The starting design is an 81-residue minibinder set against a bacterial protein of the mechanosensitive ion channel family, possibly just one domain of it. The binder lays its fourth strand alongside a strand of the target, extending the sheet, while its helix rests against a neighboring target helix.

Target sequence: MNPKYGHEVAQAMEDRTEQRDAVIRKAVEETLHPAKIREVRVRESEDHYGDPIYRVDIVLGRDDEKLDTQKAINLWDAVMESLEREGFEVRFPIFTFMTPSEAENEAA

Starting binder sequence: MELELRLERGDYVLIAKVEPLGDLHRITFFEYRRGGRPVAIFSFPKPSDGTDIDDPEFVAYVEEVAEAVLDRFIKRYLRLQ

Folding the sequences together gives this model.
């Protein structure tokens, strides 16, 4: 088997994944506006029943950034609808918000 | 010490757990499906501002958010099943 073909397929899958993550980030930013978002991290996972989920970690822009919970509860619909519209696999998203300080401690 | 609140609608249970973490209260909502383990569906930090997790106004806030989460979420989540 030619490794060059393996690399090209892997790159195309990474590009598709990056496009998916950008769709999710945009939905998060638009839904939570004007809250500042530093980073959105997306990981594929499964819950305890084997149901596919997305783990979506959202790093707020500041340690004292105020999260509007009325807007935050709309994220499930906003993210799932955006994924469907853009042609990506729709999975139930799990949202974890972090302050920048919490995100730095996790990386350590 | 943690605070735990339980809300039920039909076959679904929402549990809110609050953990003090330094200057933050970390609020996490868990959903139970029938016959299953809880699944964390939403977690966020709230500055404590020197307030204990058992402060009645803070508890009322968590209850209010939990009701909103349960009302909004249960119908949408079920559509994926």

In the paired strands, binder I41 and S43 form backbone hydrogen bonds with target F95 and F97. Binder F42 sits among target A72, W76, F95 and F97, with F44 and P45 continuing along that surface. Along the binder's helix, R72 meets target I73 and N74, R76 forms a salt bridge with target D77, and L80 lies against target M80 and F92. At the edges, binder R26 reaches target F97 and E102, and binder R33 pairs with target D47 and D51.

All structures here are computed, and so is every verdict on whether a change strengthens, weakens or maintains binding; nothing was measured. Each mutant is built from and compared with the working design, the best one so far. Mutations always refer to the binder.

The first mutant, R26→E/I41→V/R72→L, is expected to be a much weaker binder. It cannot be placed reliably on the target, so only the old contacts offer clues. R26 donates a hydrogen bond to the backbone of target F97 and pairs with target E102, whereas glutamate would put one negative charge beside another. Valine shortens the side chain lying against target F92 and I94, and leucine cannot keep R72's hydrogen bond to target N74. Any of these could contribute.

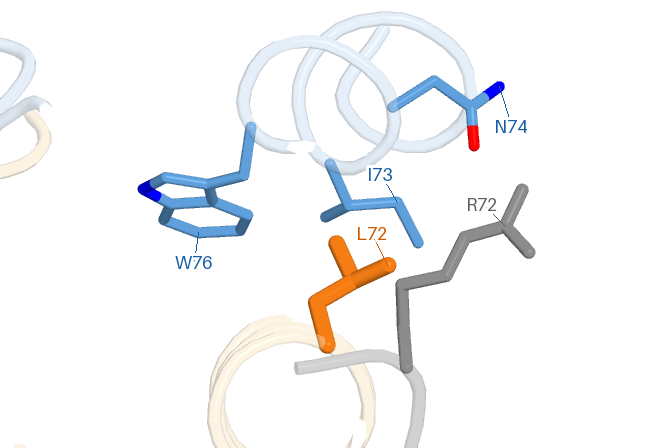
R72→L near target I73, N74 and W76, with the mutant overlaid on the earlier pose, the old side chain in gray, the new one in orange and target residues in blue. Throughout, dashed lines are the polar contacts of just the one model drawn; the discussion ignores those that don't recur across predictions.

For F42→Q, the predicted effect is strongly negative. Glutamine still reaches target W76 and F97 but loses A72 and F95. The backbone hydrogen bond from binder I41 to target F95 also disappears, as does the contact of binder S43 with target T96. A polar amide is probably a poor filler for this aromatic pocket, and the strand pairing seems to suffer with it.

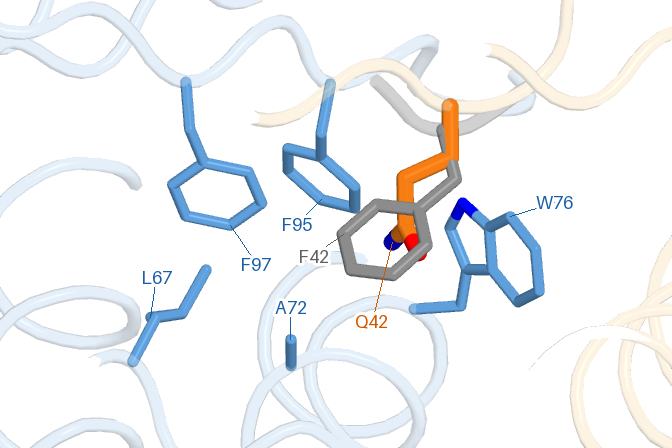
F42→Q among target L67, A72, W76, F95 and F97.

R37→Y/S43→V/A68→Y is predicted to be very harmful, and no trustworthy complex emerges. In the working design, R37 rests on target H48, S43 lies against target T96 in the paired strand, and A68 only grazes target I73. Valine can make the same backbone bonds as serine, but its branched side chain might crowd the site, as might a tyrosine in place of the small alanine. The three effects cannot be separated.

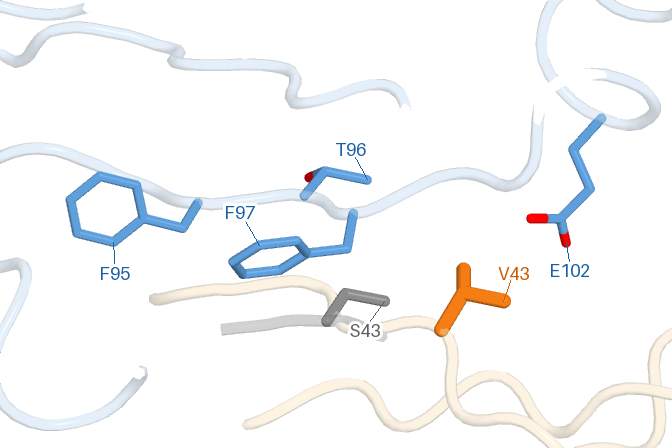
S43→V overlaid on the earlier pose, beside target F95, T96, F97 and E102.

With R26→A alone, the design is expected to be a far weaker binder. Its position on the target becomes uncertain. Alanine has neither the reach nor the chemistry to bond with the backbone of target F97 or pair with target E102. Since nothing else is mutated, the result suggests that this arginine helps anchor one end of the paired strands.

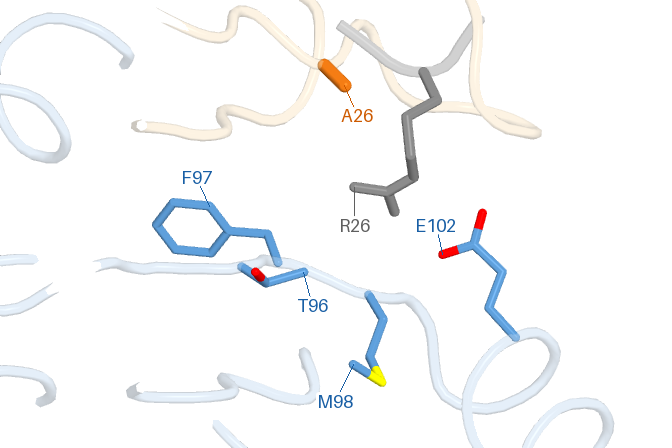
R26→A near target T96, F97, M98 and E102.

R76→Y has a positive predicted effect. The arginine dealt only with target D77. Tyrosine trades that salt bridge for a hydrogen bond to the same residue and also lays its ring against target W76, M80 and F92. Nearby, binder Y77 gains a hydrogen bond to target D51 and binder L80 reaches target R91, although binder V65 leaves target T69. Tyrosine seems suited to a hydrophobic patch with an acidic rim, since it can serve both parts. This mutant becomes the working design.

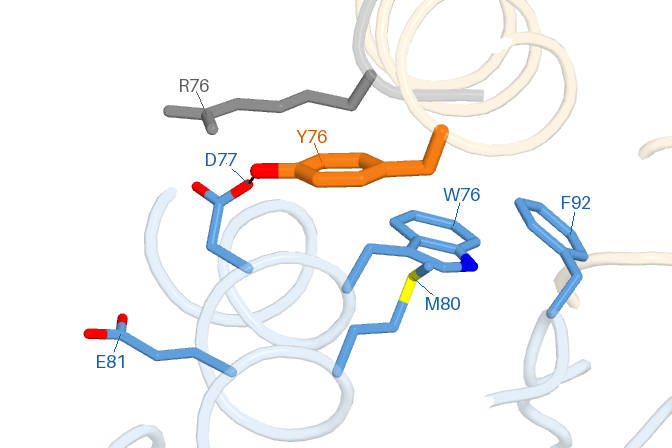
R76→Y among target W76, D77, M80, E81 and F92.

Next comes R26→Y/R72→Y/Q81→R, predicted to be very harmful. The new contacts look reasonable: Y26 hydrogen-bonds to target E102, Y72 to target N74 and D77, and R81 forms a salt bridge with target D51. However, position 26 loses its charge pair and its bond to the backbone of target F97. Position 72 gives up the salt bridge it makes with target D77 in the working design, and binder Y76 comes off target W76. The new contacts apparently do not make up for the old.

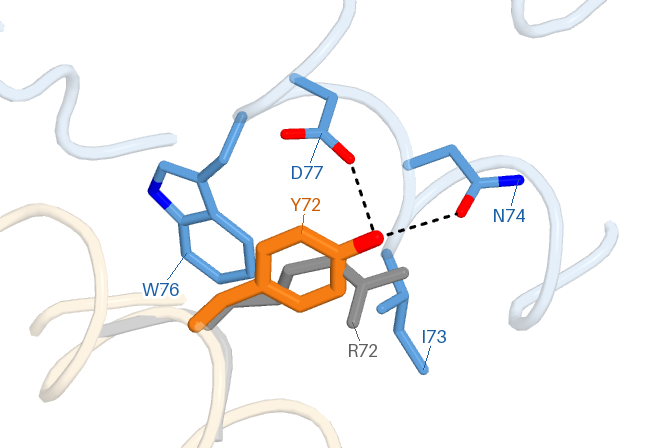
R72→Y beside target I73, N74, W76 and D77.

The predicted effect of R26→Q/R79→D/L80→Q is strongly negative, and the model finds no dependable way to seat the binder. Besides removing the charge at position 26, this mutant replaces R79's salt bridge to target E84 with a likely repulsion. It also puts a polar side chain where leucine nestles among target M80, V90, R91 and F92. Each is a plausible liability.

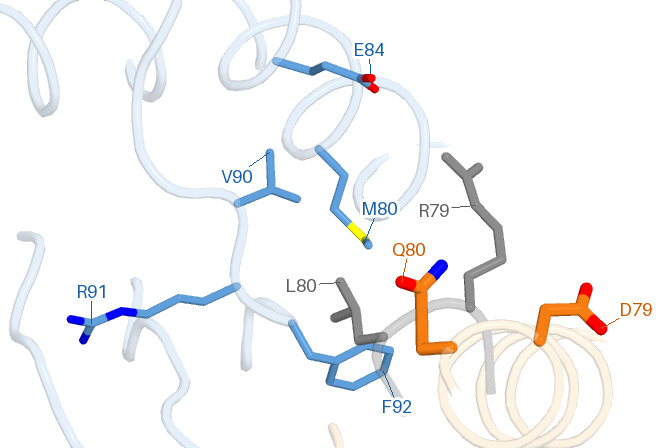
L80→Q and R79→D near target M80, E84, V90, R91 and F92.

P20→D/I41→V/Y76→R is expected to be a weaker binder. Position 20 has no lasting contact with the target either way. V41 keeps the backbone bond to target F95 but no longer covers F92 and I94. Arginine at 76 touches only target F92, and the contacts that binder Y77 and L80 gained with the tyrosine vanish. Binder P45 and P47 pick up contacts elsewhere, seemingly too little to offset the thinner hydrophobic packing.

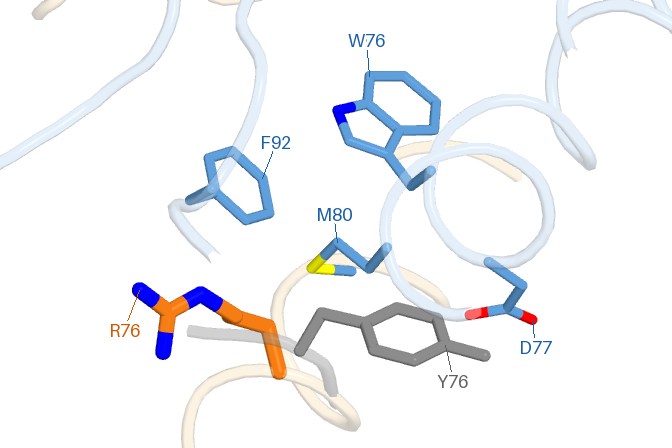
Y76→R beside target W76, D77, M80 and F92.

E31→S/P45→K/L80→W is predicted to do serious harm. Serine drops a faint contact with target Y49, and the bulky tryptophan keeps target M80 and F92 while losing V90 and R91. K45 abandons the proline's contact with target F97 to form a salt bridge with target E102, and binder R26 loses both of its interactions. The lysine may be competing with the arginine for E102, a reminder that a new salt bridge can come at the expense of an existing one.

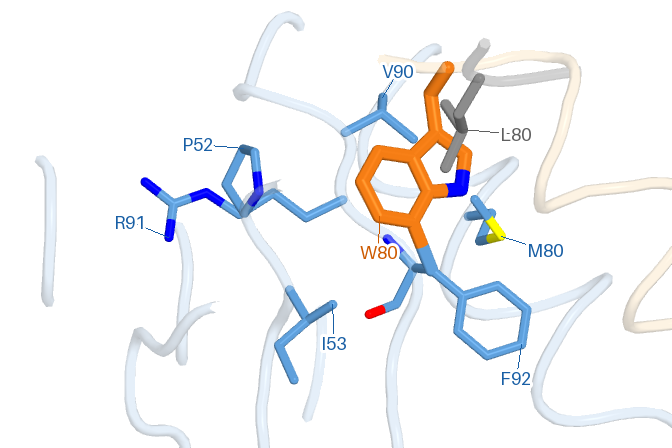
L80→W near target P52, I53, M80, V90, R91 and F92.

For L21→M/R37→K/F44→M, the predicted effect is negative. Position 21 still just brushes target E102, and K37 preserves the backbone hydrogen bond to target H48. The clearest change is at 44, where phenylalanine spans target L67, T69 and F97 but methionine reaches only F97. Binder I41 also loses target I94 and its backbone bond to F95. A broad ring probably supports the strand better than a flexible chain, though F44→M is not tested alone.

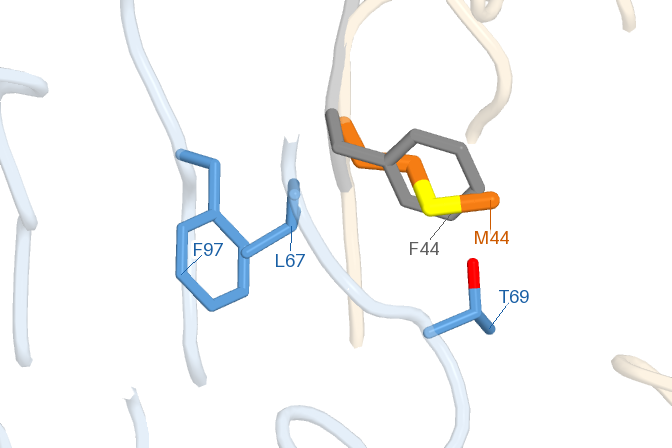
F44→M beside target L67, T69 and F97.

K75→G is expected to be a weaker binder than the working design. The lysine itself hardly reaches target D77, but its neighbor, binder Y76, now loses its hold on target W76 and D77, while binder R79 pairs with D77 instead. Glycine tends to destabilize helices, so the likely cost is a looser backbone next to the tyrosine.

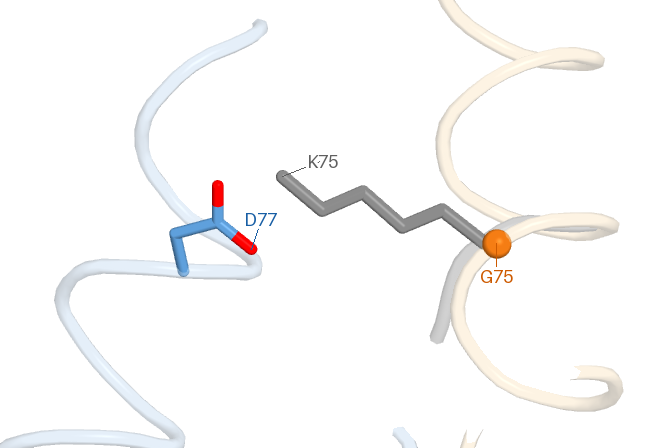
K75→G with target D77.

F42→D is predicted to be highly harmful, leaving no credible bound arrangement. Aspartate would bury a short, charged side chain among target A72, W76, F95 and F97, with no positive partner among them. Together with the glutamine result, this suggests that the pocket needs a large nonpolar occupant.

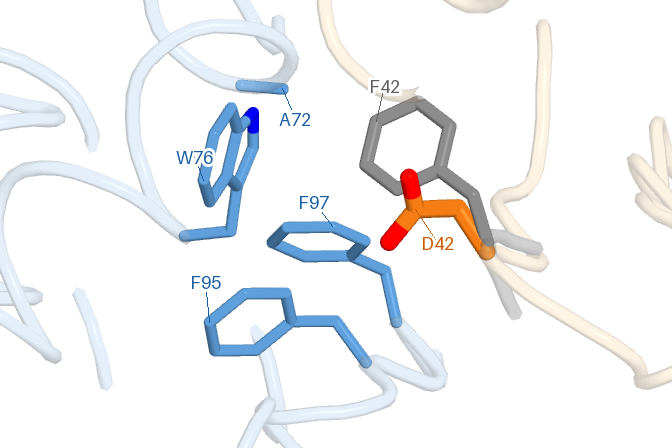
F42→D among target A72, W76, F95 and F97.

R26→M/F44→K/Y76→F has a strongly negative predicted effect, again without a reliable placement. Methionine approaches arginine's length but lacks its charge and hydrogen-bond donors. Lysine brings a charge to the largely hydrophobic site by target L67 and F97, and phenylalanine drops the hydroxyl that bonds to target D77. With the other two mutations present, this says little about how much that hydroxyl matters.

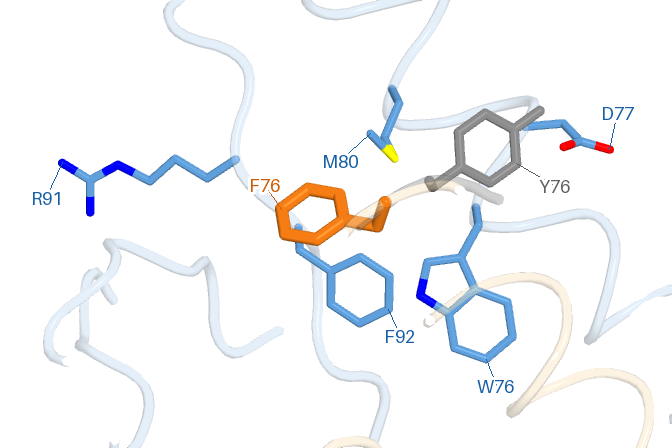
Y76→F overlaid on the earlier pose, near target W76, D77, M80, R91 and F92.

R26→V/E31→S/Y32→F is predicted to be harmful. Valine only skims target E102 and makes neither of the arginine's bonds. Positions 31 and 32 lose their marginal contacts with target Y49, and binder R33 slips off that residue too. The penalty is milder than for R26→A alone, a difference the contacts do not explain.

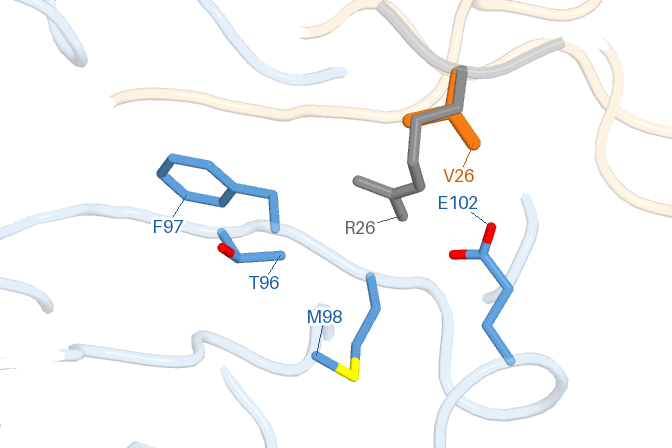
R26→V near target T96, F97, M98 and E102.

D49→E/E64→R/R72→K is expected to be a stronger binder. The aspartate in the binder's loop had no lasting partner, whereas the longer glutamate forms a salt bridge with target K66. K72 gives up the arginine's hydrogen bonds to target I73 and N74, but lies along I73 and W76 and keeps the salt bridge to D77. Binder V65 regains target T69, and binder V69 shifts from target W76 to I73. Position 64 stays clear of the target. The added charge pair and adjusted helix packing may both help, though no single mutation can be credited. All three are carried into the working design.

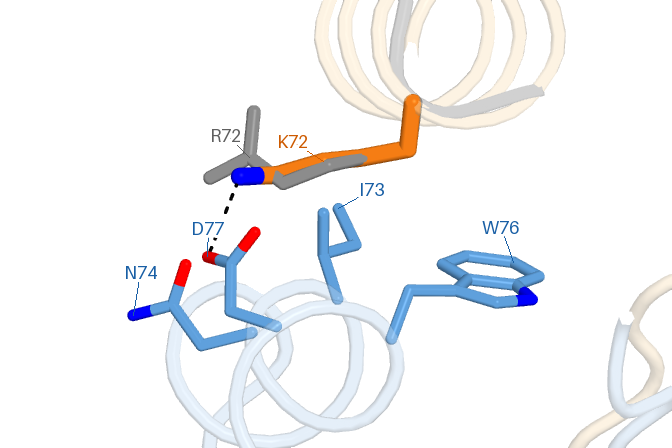
R72→K beside target I73, N74, W76 and D77.

K46→V is predicted to be harmless, with no clear benefit. Neither side chain engages the target steadily, which probably explains the tolerance. Elsewhere, binder R33 gains a salt bridge to target D47 while binder V69 loses target I73. The working design keeps its lysine.

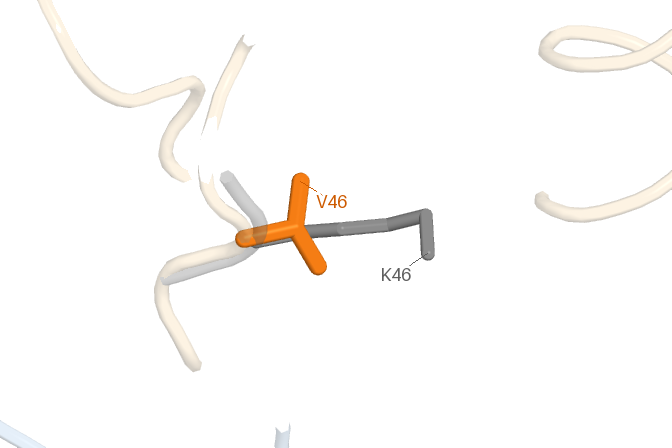
K46→V, with no target residue close enough to be drawn.

For K75→H, the predicted effect is neutral, and the mutation is not kept. Histidine loses the lysine's glancing contact with target D77 and nothing else changes. That supports the earlier reading of K75→G: the trouble probably lay in glycine's flexibility more than in the missing lysine.

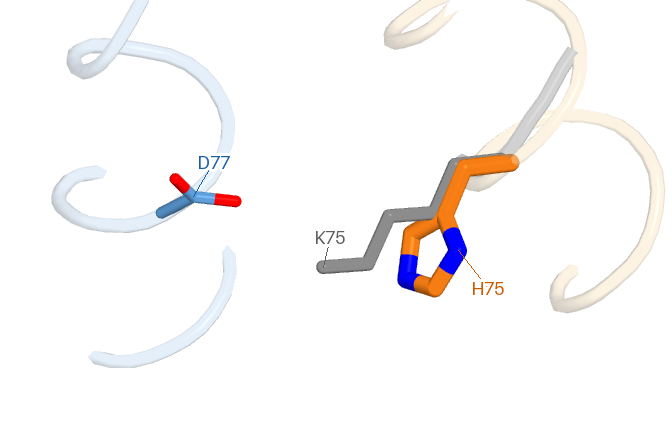
K75→H with target D77.

The best design overall combines R76→Y with D49→E/E64→R/R72→K. It is expected to be a much stronger binder than the starting design, and its interface is modelled with confidence.

Final binder sequence: MELELRLERGDYVLIAKVEPLGDLHRITFFEYRRGGRPVAIFSFPKPSEGTDIDDPEFVAYVERVAEAVLDKFIKYYLRLQ

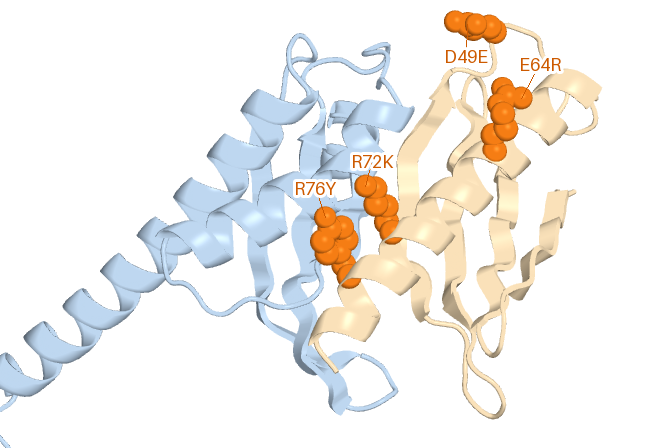
The whole final complex, with the target in pale blue, the binder in pale orange and the side chains that differ from the start as orange spheres.

The predictions favor a binder that pairs its strand with target F95 and F97 through positions 41 and 43, then covers the hydrophobic surface around that pairing. Single mutations make the clearest case for phenylalanine at 42, in the pocket by target W76, and arginine at 26, bonded to the backbone of target F97 and to E102. They also favor tyrosine at 76, with its ring against target W76, M80 and F92 and its hydroxyl on D77.

Combined mutations give less direct support for keeping binder I41, F44, P45 and L80 as nonpolar contacts. They also point to complementary charges at the rim, with binder E49 facing target K66 and binder K72 facing target D77. Binder positions 46 and 75 appear to have some freedom. The predictions argue against polar or charged side chains in the aromatic pocket, glycine beside binder Y76, and replacing binder R26 or adding a rival for its partner, target E102.